Researcher: An arginine on one helix of the target, the flagellar protein FliT from Pseudomonadota, is surrounded by side chains from both chains of our antibody Fv.

The target sequence is: MTSNEMLSTYEALSELTSTMLAAARQGEWDEVASLEARCRDHIGNLQQSGPIALDEREQRAKIAIVRAILQNDARIRALAEPRLHELQQRLSHTRQGQRGMKAYHAHRL

The starting Fv is: VH: EVQLVQSGAEVKKPGASVKVSCKASGYTETGYFIYWVRQAPGQGLEWIGEIFTQDGSSNFNEKFKSRATLTVDTSTSTAYLELSSLRSEDTAVYYCARLQQYKYWGQGTLVTVSS VL: DIQMTQSPSSLSASVGDRVTITCKASQNVYKSLAWFQQKPGKAPKGLIRSTGKLESGVPSRFSGSGSGTDFTLTISSLQPEDFATYYCQQLLSTPYTFGQGTKVEIK

Modelled complex:
């Protein structure tokens, strides 16, 4: 993976996480789950990549993108946590929605 | 049921600042967004920014970013919008609203900026 | 910024009429679109979230549809209390822009 490909992957994660937050704000937990699965693919690619040298500009860009991702992650988790118990009561009715919130809680970025 | 009660009307001169409060009545989750929206006389709605009550982080419409500050006092469940360097075009009704419960908004605060 | 364009800007209709208001986004907002009602002298009130999900207490005559860039608010049988200005808002990315509004008046 090149440095450009790494930064593009972080940018894709940022877009996905922003879209996830928008979905979470509107209670669309099935959509959050779908978007989180796409995040896992990108995270897997980053984890399989060896160390990649970044210049000072590229490193600043990466740090800014990662901060945005982590901020959105924290907000999504805060929105999800109060609803987990409610969804457990509806396990037989809304399994996909529950899986989305459980998967997001399990995948701490 | 959550209610949002805003501070009273303000009259300001150009160049001054205004601070509008938005008190949530008694009911709080661990974290939620407070939106700020304004409406000039006879005009549509304009989103100003938001604050997340759990960590105090804010996002702004770029138009307001240099002049607006959003804060939250969690001990009183009160959010604040401060807008500085006021101009006549800032004359508007300012609303707060909770994300996830857009059904209810604050009653609005008229801010009049005139010389 | 994502621009939101509503049409029409105003309309006149009779009680019982079916009313349709459209909202177009300048780029894909997926389903992150809300509708609001505002009566004269009052704060806006949320009607619909996520394109088509009614807020609690909103009458079933209100419905929303669409995705991506093209969205519609429908009032199936207009009632006297439905005279208002209606706004769409995208909630995908900041700034969370509104449409310019659609004023619904009784004939």
């Amino acid at each position: 993976m090149t440095s450009n490909e790494m930064l593009s992957t972080y940018e894709a994660l940022s877009e996905l996480t922003s879209t996830m937050l928008a979905a979470a704000r509107q209670g669309e937990w099935d959509e959050v789950a779908s978007l989180e699965a796409r995040c896992r693919d990108h995270i897997g690619n980053l984890q399989q990549s060896g160390p990649i040298a970044l210049d000072e500009r590229e490193q600043r860009a990466k740090i800014a993108i990662v901060r945005a991702i982590l901020q959105n992650d924290a907000r999504i988790r805060a929105l999800a946590e109060p609803r987990l118990h409610e969804l457990q009561q509806r396990l037989s009715h809304t399994r996909q929605g529950q899986r989305g919130m459980k998967a997001y809680h399990a995948h701490r970025l | 049921e959550v209610q949002l009660v805003q501070s009273g009307a303000e009259v300001k001169k150009p160049g001054a600042s205004v601070k509008v409060s938005c008190k949530a009545s008694g009911y709080t989750e661990t974290g939620y967004f407070i939106y700020w929206v304004r409406q000039a006389p006879g005009q549509g709605l304009e989103w100003i920014g938001e604050i997340f009550t759990q960590d105090g982080s804010s996002n702004f419409n770029e138009k307001f970013k240099s002049r607006a500050t959003l804060t939250v006092d969690t001990s009183t469940s009160t959010a604040y919008l401060e807008l500085s360097s006021l101009r006549s075009e800032d004359t508007a009704v300012y609303y707060c609203a909770r994300l996830q419960q857009y059904k209810y908004w604050g009653q609005g605060t008229l801010v009049t900026v005139s010389s | 910024d994502i621009q939101m364009t509503q049409s029409p800007s105003s309309l006149s209709a009779s009680v019982g009429d079916r009313v349709t208001i459209t909202c177009k986004a300048s780029q894909n907002v997926y389903k992150s679109l809300a509708w609001f009602q505002q009566k004269p002298g009052k704060a806006p009130k949320g009607l619909i979230r996520s394109t088509g999900k009614l807020e609690s207490g909103v009458p079933s005559r209100f419905s929303g549809s669409g995705s991506g860039t093209d969205f519609t608010l429908t009032i199936s049988s207009l009632q006297p209390e439905d005279f208002a200005t209606y706004y769409c808002q995208q909630l995908l990315s900041t700034p969370y822009t509104f449409g310019q509004g659609t004023k619904v008046e009784i004939k």

Numbering runs sequentially along each chain, not by an antibody scheme. How does that arginine sit?

Modeller: Every structure and binding outcome here is a computed prediction, not a measurement. The arginine, target R25, forms a salt bridge with heavy E50, hydrogen-bonds to heavy Y35 and light Y96, and lies against heavy F33 and L99. Heavy F33, F52 and S57 meet target R75, while light R49, S50 and K53 engage the stretch from target Q26 to E28.

Researcher: The first trial combines heavy T30R and F33R in CDR-H1 with light S32A in CDR-L1. What happens?

Modeller: Predicted binding is weaker, and the Fv has no reliable placement. In the parent, heavy T30 makes no lasting contact, light S32 grazes target A22 and Q26, and heavy F33 rests against target R25 and R75. A positive charge between those arginines could be repelled, but no mutation is isolated.

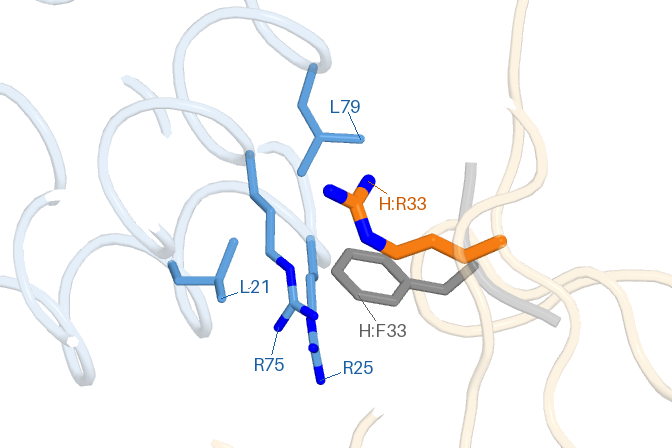
Heavy F33R, overlaid on the parent's pose near target L21, R25, R75 and L79, with the old side chain gray, the new one orange and target residues blue. In every panel, a dashed line is a polar contact in that particular model; only those that persist from model to model count as bonds in the text.

Researcher: What about heavy F33Q, with heavy S57L and S58Y in CDR-H2?

Modeller: The modelled interaction gets weaker, again without a dependable pose. The aromatic ring at heavy 33 goes, and leucine cannot make heavy S57's hydrogen bond to target R75. Heavy S58 has no regular contact to lose. Any of these mutations could contribute.

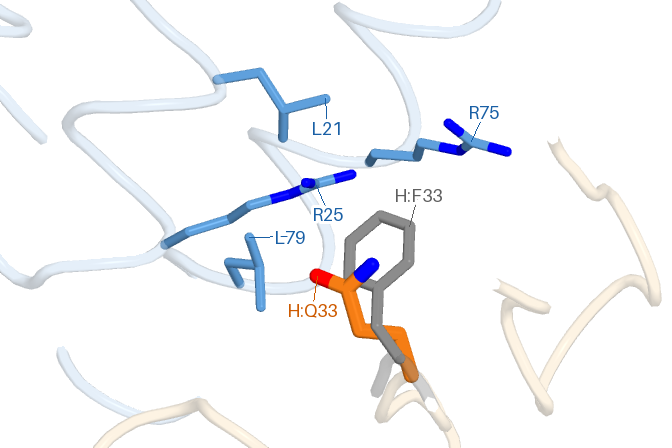
Heavy F33Q, overlaid on the parent's pose near target L21, R25, R75 and L79.

Researcher: And heavy E29R alone, in CDR-H1?

Modeller: Predicted binding is about the same. Neither side chain stays in contact with FliT, which probably explains why reversing the charge matters little.

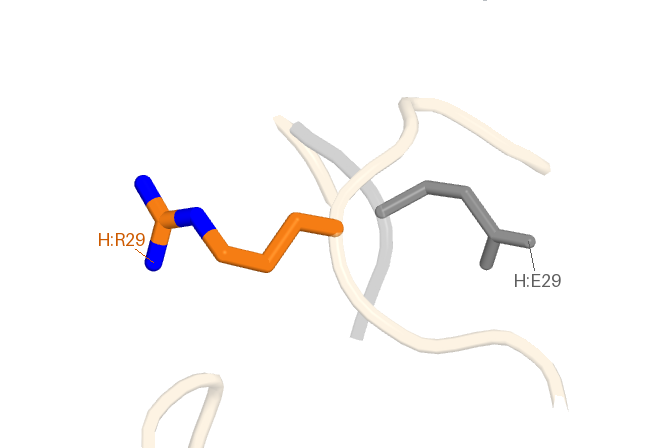
Heavy E29R, with no target residue close enough to draw.

Researcher: How does heavy Q100A fare in CDR-H3?

Modeller: The modelled interaction is essentially unchanged. Glutamine brushes target R25 and L79, and alanine brushes R25 and Q26. Light L91 now packs against target Q26, to no evident benefit.

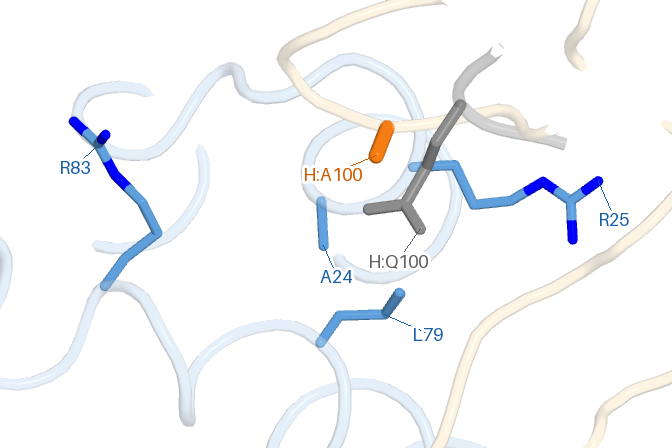
Heavy Q100A near target A24, R25, L79 and R83.

Researcher: Suppose we combine heavy F33M, heavy L99I in CDR-H3 and light S50R in CDR-L2?

Modeller: That design is predicted to bind more weakly, and its position is uncertain. The mutations alter both the packing around target R25 and the small serine that hydrogen-bonds to target Q26 and E28. Each trial replacing heavy F33 loses the pose, which suggests the ring matters, though it never changes alone. The starting design remains the parent.

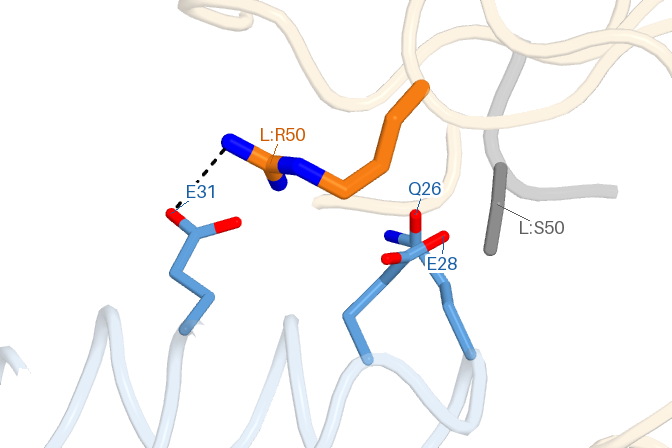
Light S50R near target Q26, E28 and E31.

Researcher: What does light Y96L do in CDR-L3?

Modeller: Predicted binding is stronger, and this becomes the parent. Tyrosine packs against target R25 and hydrogen-bonds to it, whereas leucine hardly reaches it. Light L91 gains packing with target Q26, and light S50 loses a hydrogen bond there. These contacts don't readily explain the gain, though a smaller side chain may give the arginine room.

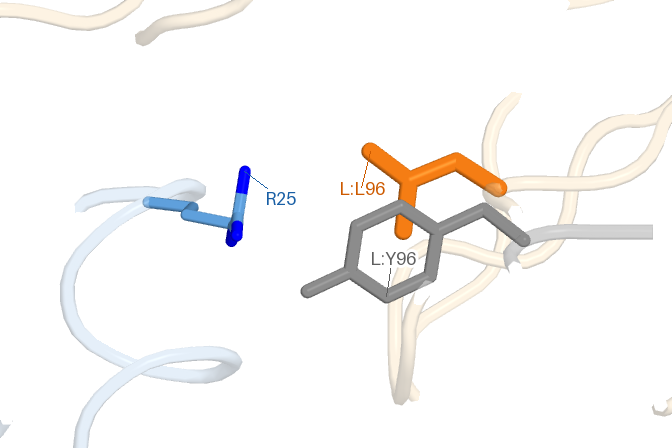
Light Y96L beside target R25.

Researcher: Does heavy Q100N change anything?

Modeller: Predicted binding stays about level. The shorter amide lies against target R25, where glutamine only skims R25 and L79. Taken with the alanine result, this position seems tolerant. The parent keeps glutamine.

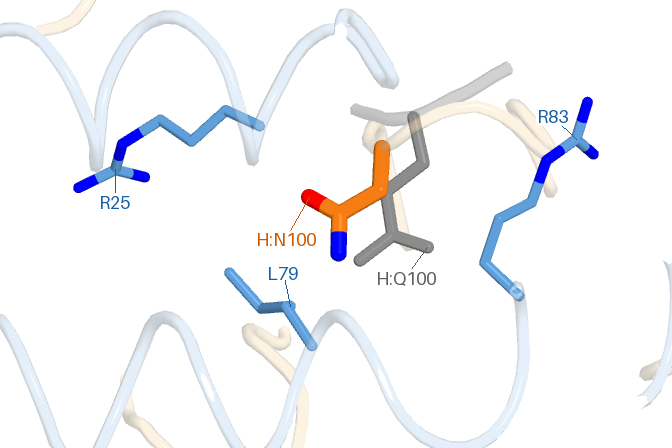
Heavy Q100N near target R25, L79 and R83.

Researcher: How about heavy D55A, in CDR-H2?

Modeller: The modelled interaction gets much weaker. Aspartate only grazes target Q71, and alanine makes no lasting contact, which hardly accounts for so large a loss. The negative charge may suit the region around target R75, or aspartate may help shape the loop.

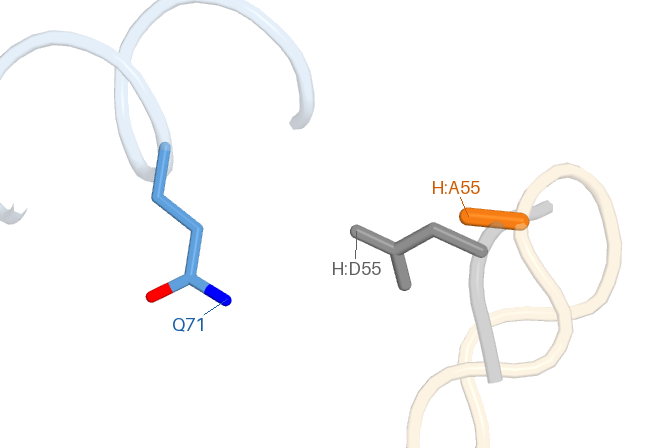
Heavy D55A near target Q71.

Researcher: And heavy Q101G, in CDR-H3?

Modeller: There is little change in predicted binding, so the parent stays. Glutamine lightly touches target G27 and R83, and glycine is similarly marginal at R25, Q26 and G27. The side chain appears to add little.

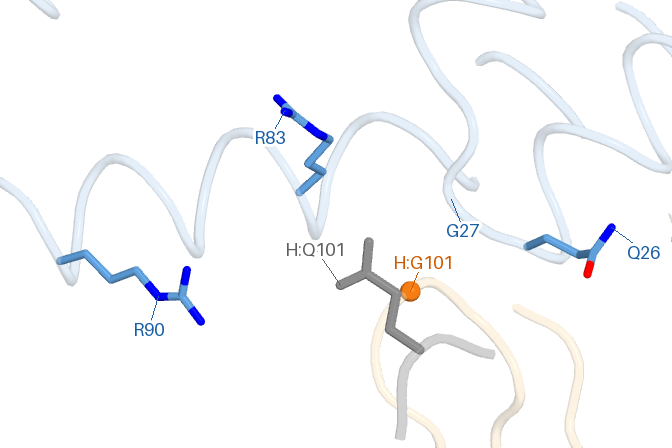
Heavy Q101G near target Q26, G27, R83 and R90.

Researcher: What comes of light Y30R, in CDR-L1?

Modeller: This variant is predicted to bind more tightly and becomes the parent. Tyrosine just brushes target E15, while arginine lies along target T19 and forms a salt bridge with E31. Its length and positive charge probably suit this acidic part of the helical surface.

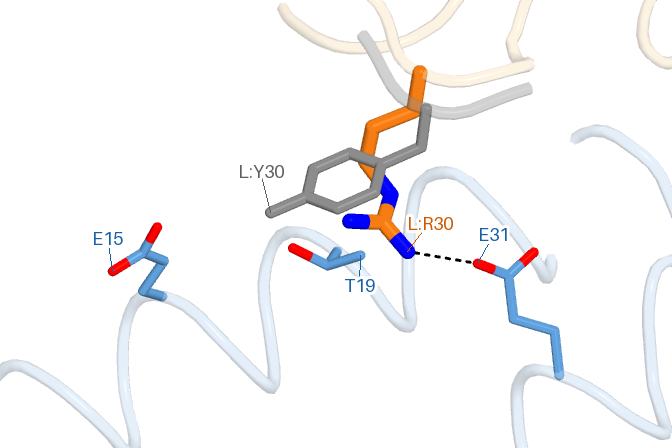
Light Y30R near target E15, T19 and E31.

Researcher: Take light R30Y, S32L and K53Y together, the latter in CDR-L2. What then?

Modeller: Predicted binding is weaker. Light 30 gives up target T19 and E31, and light 53 trades its packing and salt bridge with target E28 for a glancing touch. Light L32 packs against target A22, which serine only grazes, while heavy Q100 loses packing with target L79. The lost charge pairs are a plausible cause, consistent with the previous trial. The parent is retained.

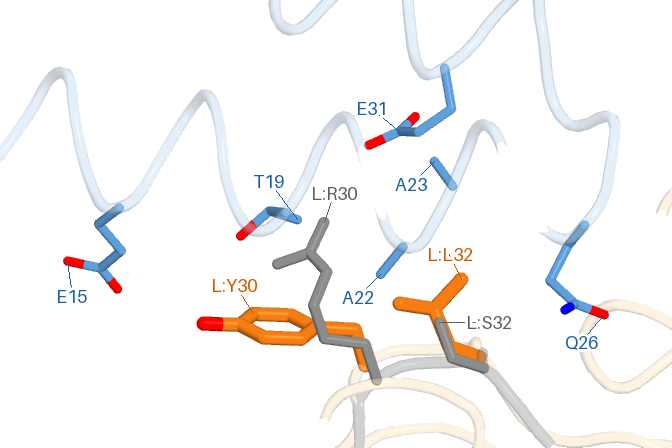
Light S32L and R30Y near target E15, T19, A22, A23, Q26 and E31.

Researcher: What about heavy S57E, L99D and Q100N?

Modeller: The modelled interaction gets stronger, and all three carry forward. Heavy D99 forms a salt bridge with target R25, which leucine scarcely touches in this parent. Heavy E57 loses serine's hydrogen bond to target R75 and only skims Q71 and R75, but heavy D55 now forms a salt bridge with R75. Heavy N100 just brushes R25, giving up glutamine's packing against R25 and L79, and heavy F33 also loses L79. Since Q100N alone is neutral in an earlier parent, the added acids are the likelier cause, though their shares are unknown.

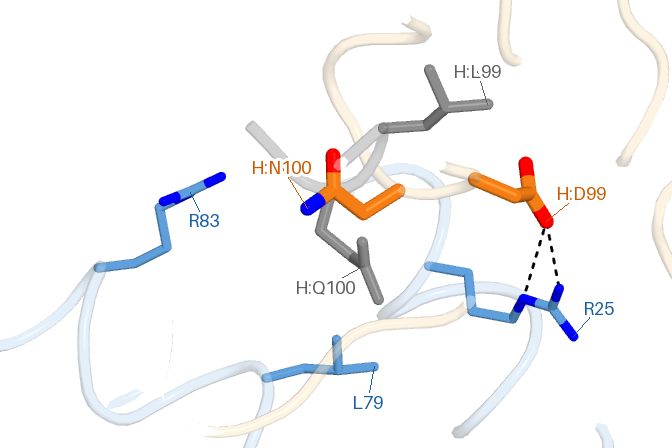
Heavy Q100N and L99D near target R25, L79 and R83.

Researcher: How does heavy E50T in CDR-H2 fare with heavy Y102F in CDR-H3 and light L92F in CDR-L3?

Modeller: It is predicted to bind far more weakly. Target R25 loses its salt bridges to both heavy E50 and D99. Light K53 stops packing against target E28, and light R49 comes near the similarly charged target R83. Heavy 102 makes no lasting contact either way, and light 92 still only grazes target T19 and A22. E50T is therefore the main suspect, though it isn't isolated.

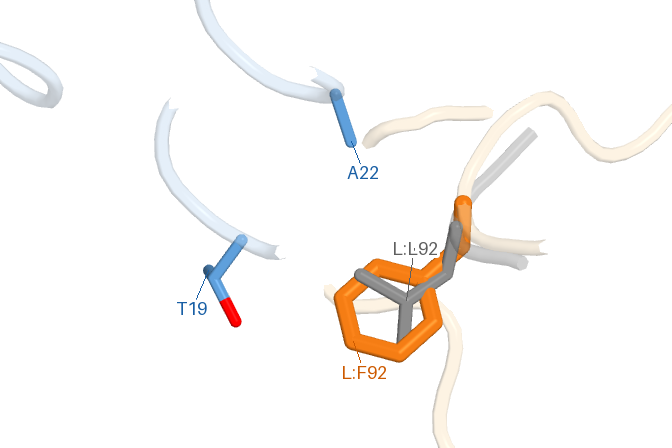
Light L92F near target T19 and A22.

Researcher: And heavy F52Q, in CDR-H2?

Modeller: Predicted binding is weaker. Phenylalanine covers target R75, A78 and L79, while glutamine keeps only R75. Light S50 also loses its backbone hydrogen bond to target Q26. A polar amide seems a poor substitute for a ring on this largely nonpolar patch.

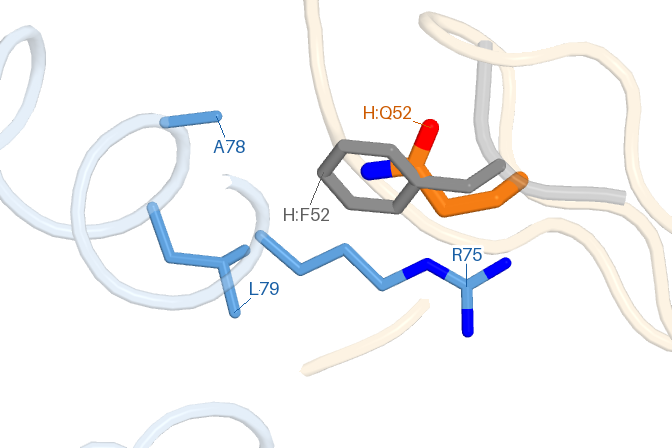
Heavy F52Q near target R75, A78 and L79.

Researcher: What happens with heavy E29A, light E55A in CDR-L2 and light L96Y?

Modeller: The modelled interaction gets weaker despite added contacts. Heavy A29, unlike the glutamate, packs against target P82, heavy T30 hydrogen-bonds to target E81, and light Y96 regains its packing and hydrogen bond with target R25. Light 55 makes no lasting contact either way, and light R30 loses target T19. The result fits the earlier preference for leucine at light 96, but the other mutations may contribute.

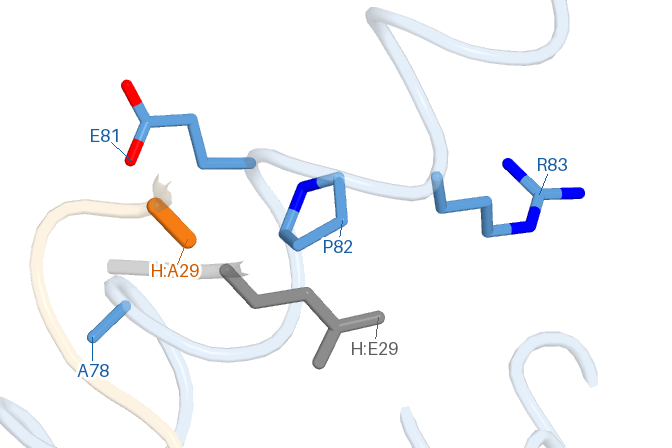
Heavy E29A near target A78, E81, P82 and R83.

Researcher: Which design is best overall?

Modeller: The one with heavy S57E, L99D and Q100N plus light Y30R and Y96L. It is predicted to bind far more tightly than the start, with a confidently modelled interface.

Its sequence is: VH: EVQLVQSGAEVKKPGASVKVSCKASGYTETGYFIYWVRQAPGQGLEWIGEIFTQDGESNFNEKFKSRATLTVDTSTSTAYLELSSLRSEDTAVYYCARDNQYKYWGQGTLVTVSS VL: DIQMTQSPSSLSASVGDRVTITCKASQNVRKSLAWFQQKPGKAPKGLIRSTGKLESGVPSRFSGSGSGTDFTLTISSLQPEDFATYYCQQLLSTPLTFGQGTKVEIK

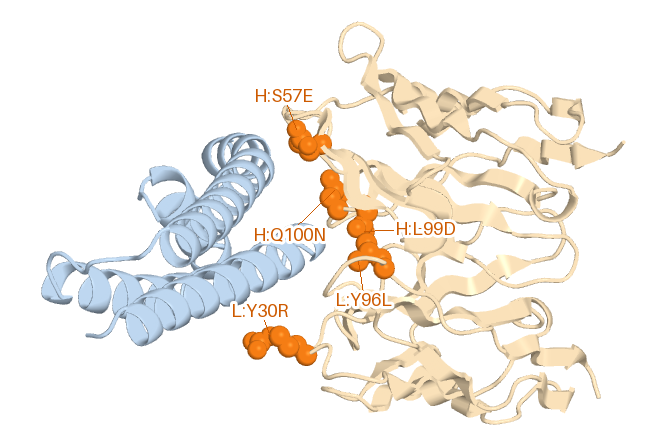
The whole final complex, with the target pale blue, the binder pale orange and side chains differing from the start as orange spheres.

Researcher: So what does this target want from a binder?

Modeller: The predictions favor acids facing its arginines: heavy E50 and D99 at target R25, and heavy D55 at R75. They favor aromatic rings beside those pairs, with heavy F33 against target L21, R25 and R75, and heavy F52 over R75, A78 and L79. The light chain supplies positive charge, R30 for target E31, and K53 and framework R49 for E28. Light S32 and S50 hydrogen-bond to target Q26, and light L91 packs against it. Heavy 100 and 101 seem tolerant.

The predictions argue against stripping those charges or rings, and against tyrosine in place of leucine at light 96, even though it makes the extra hydrogen bond.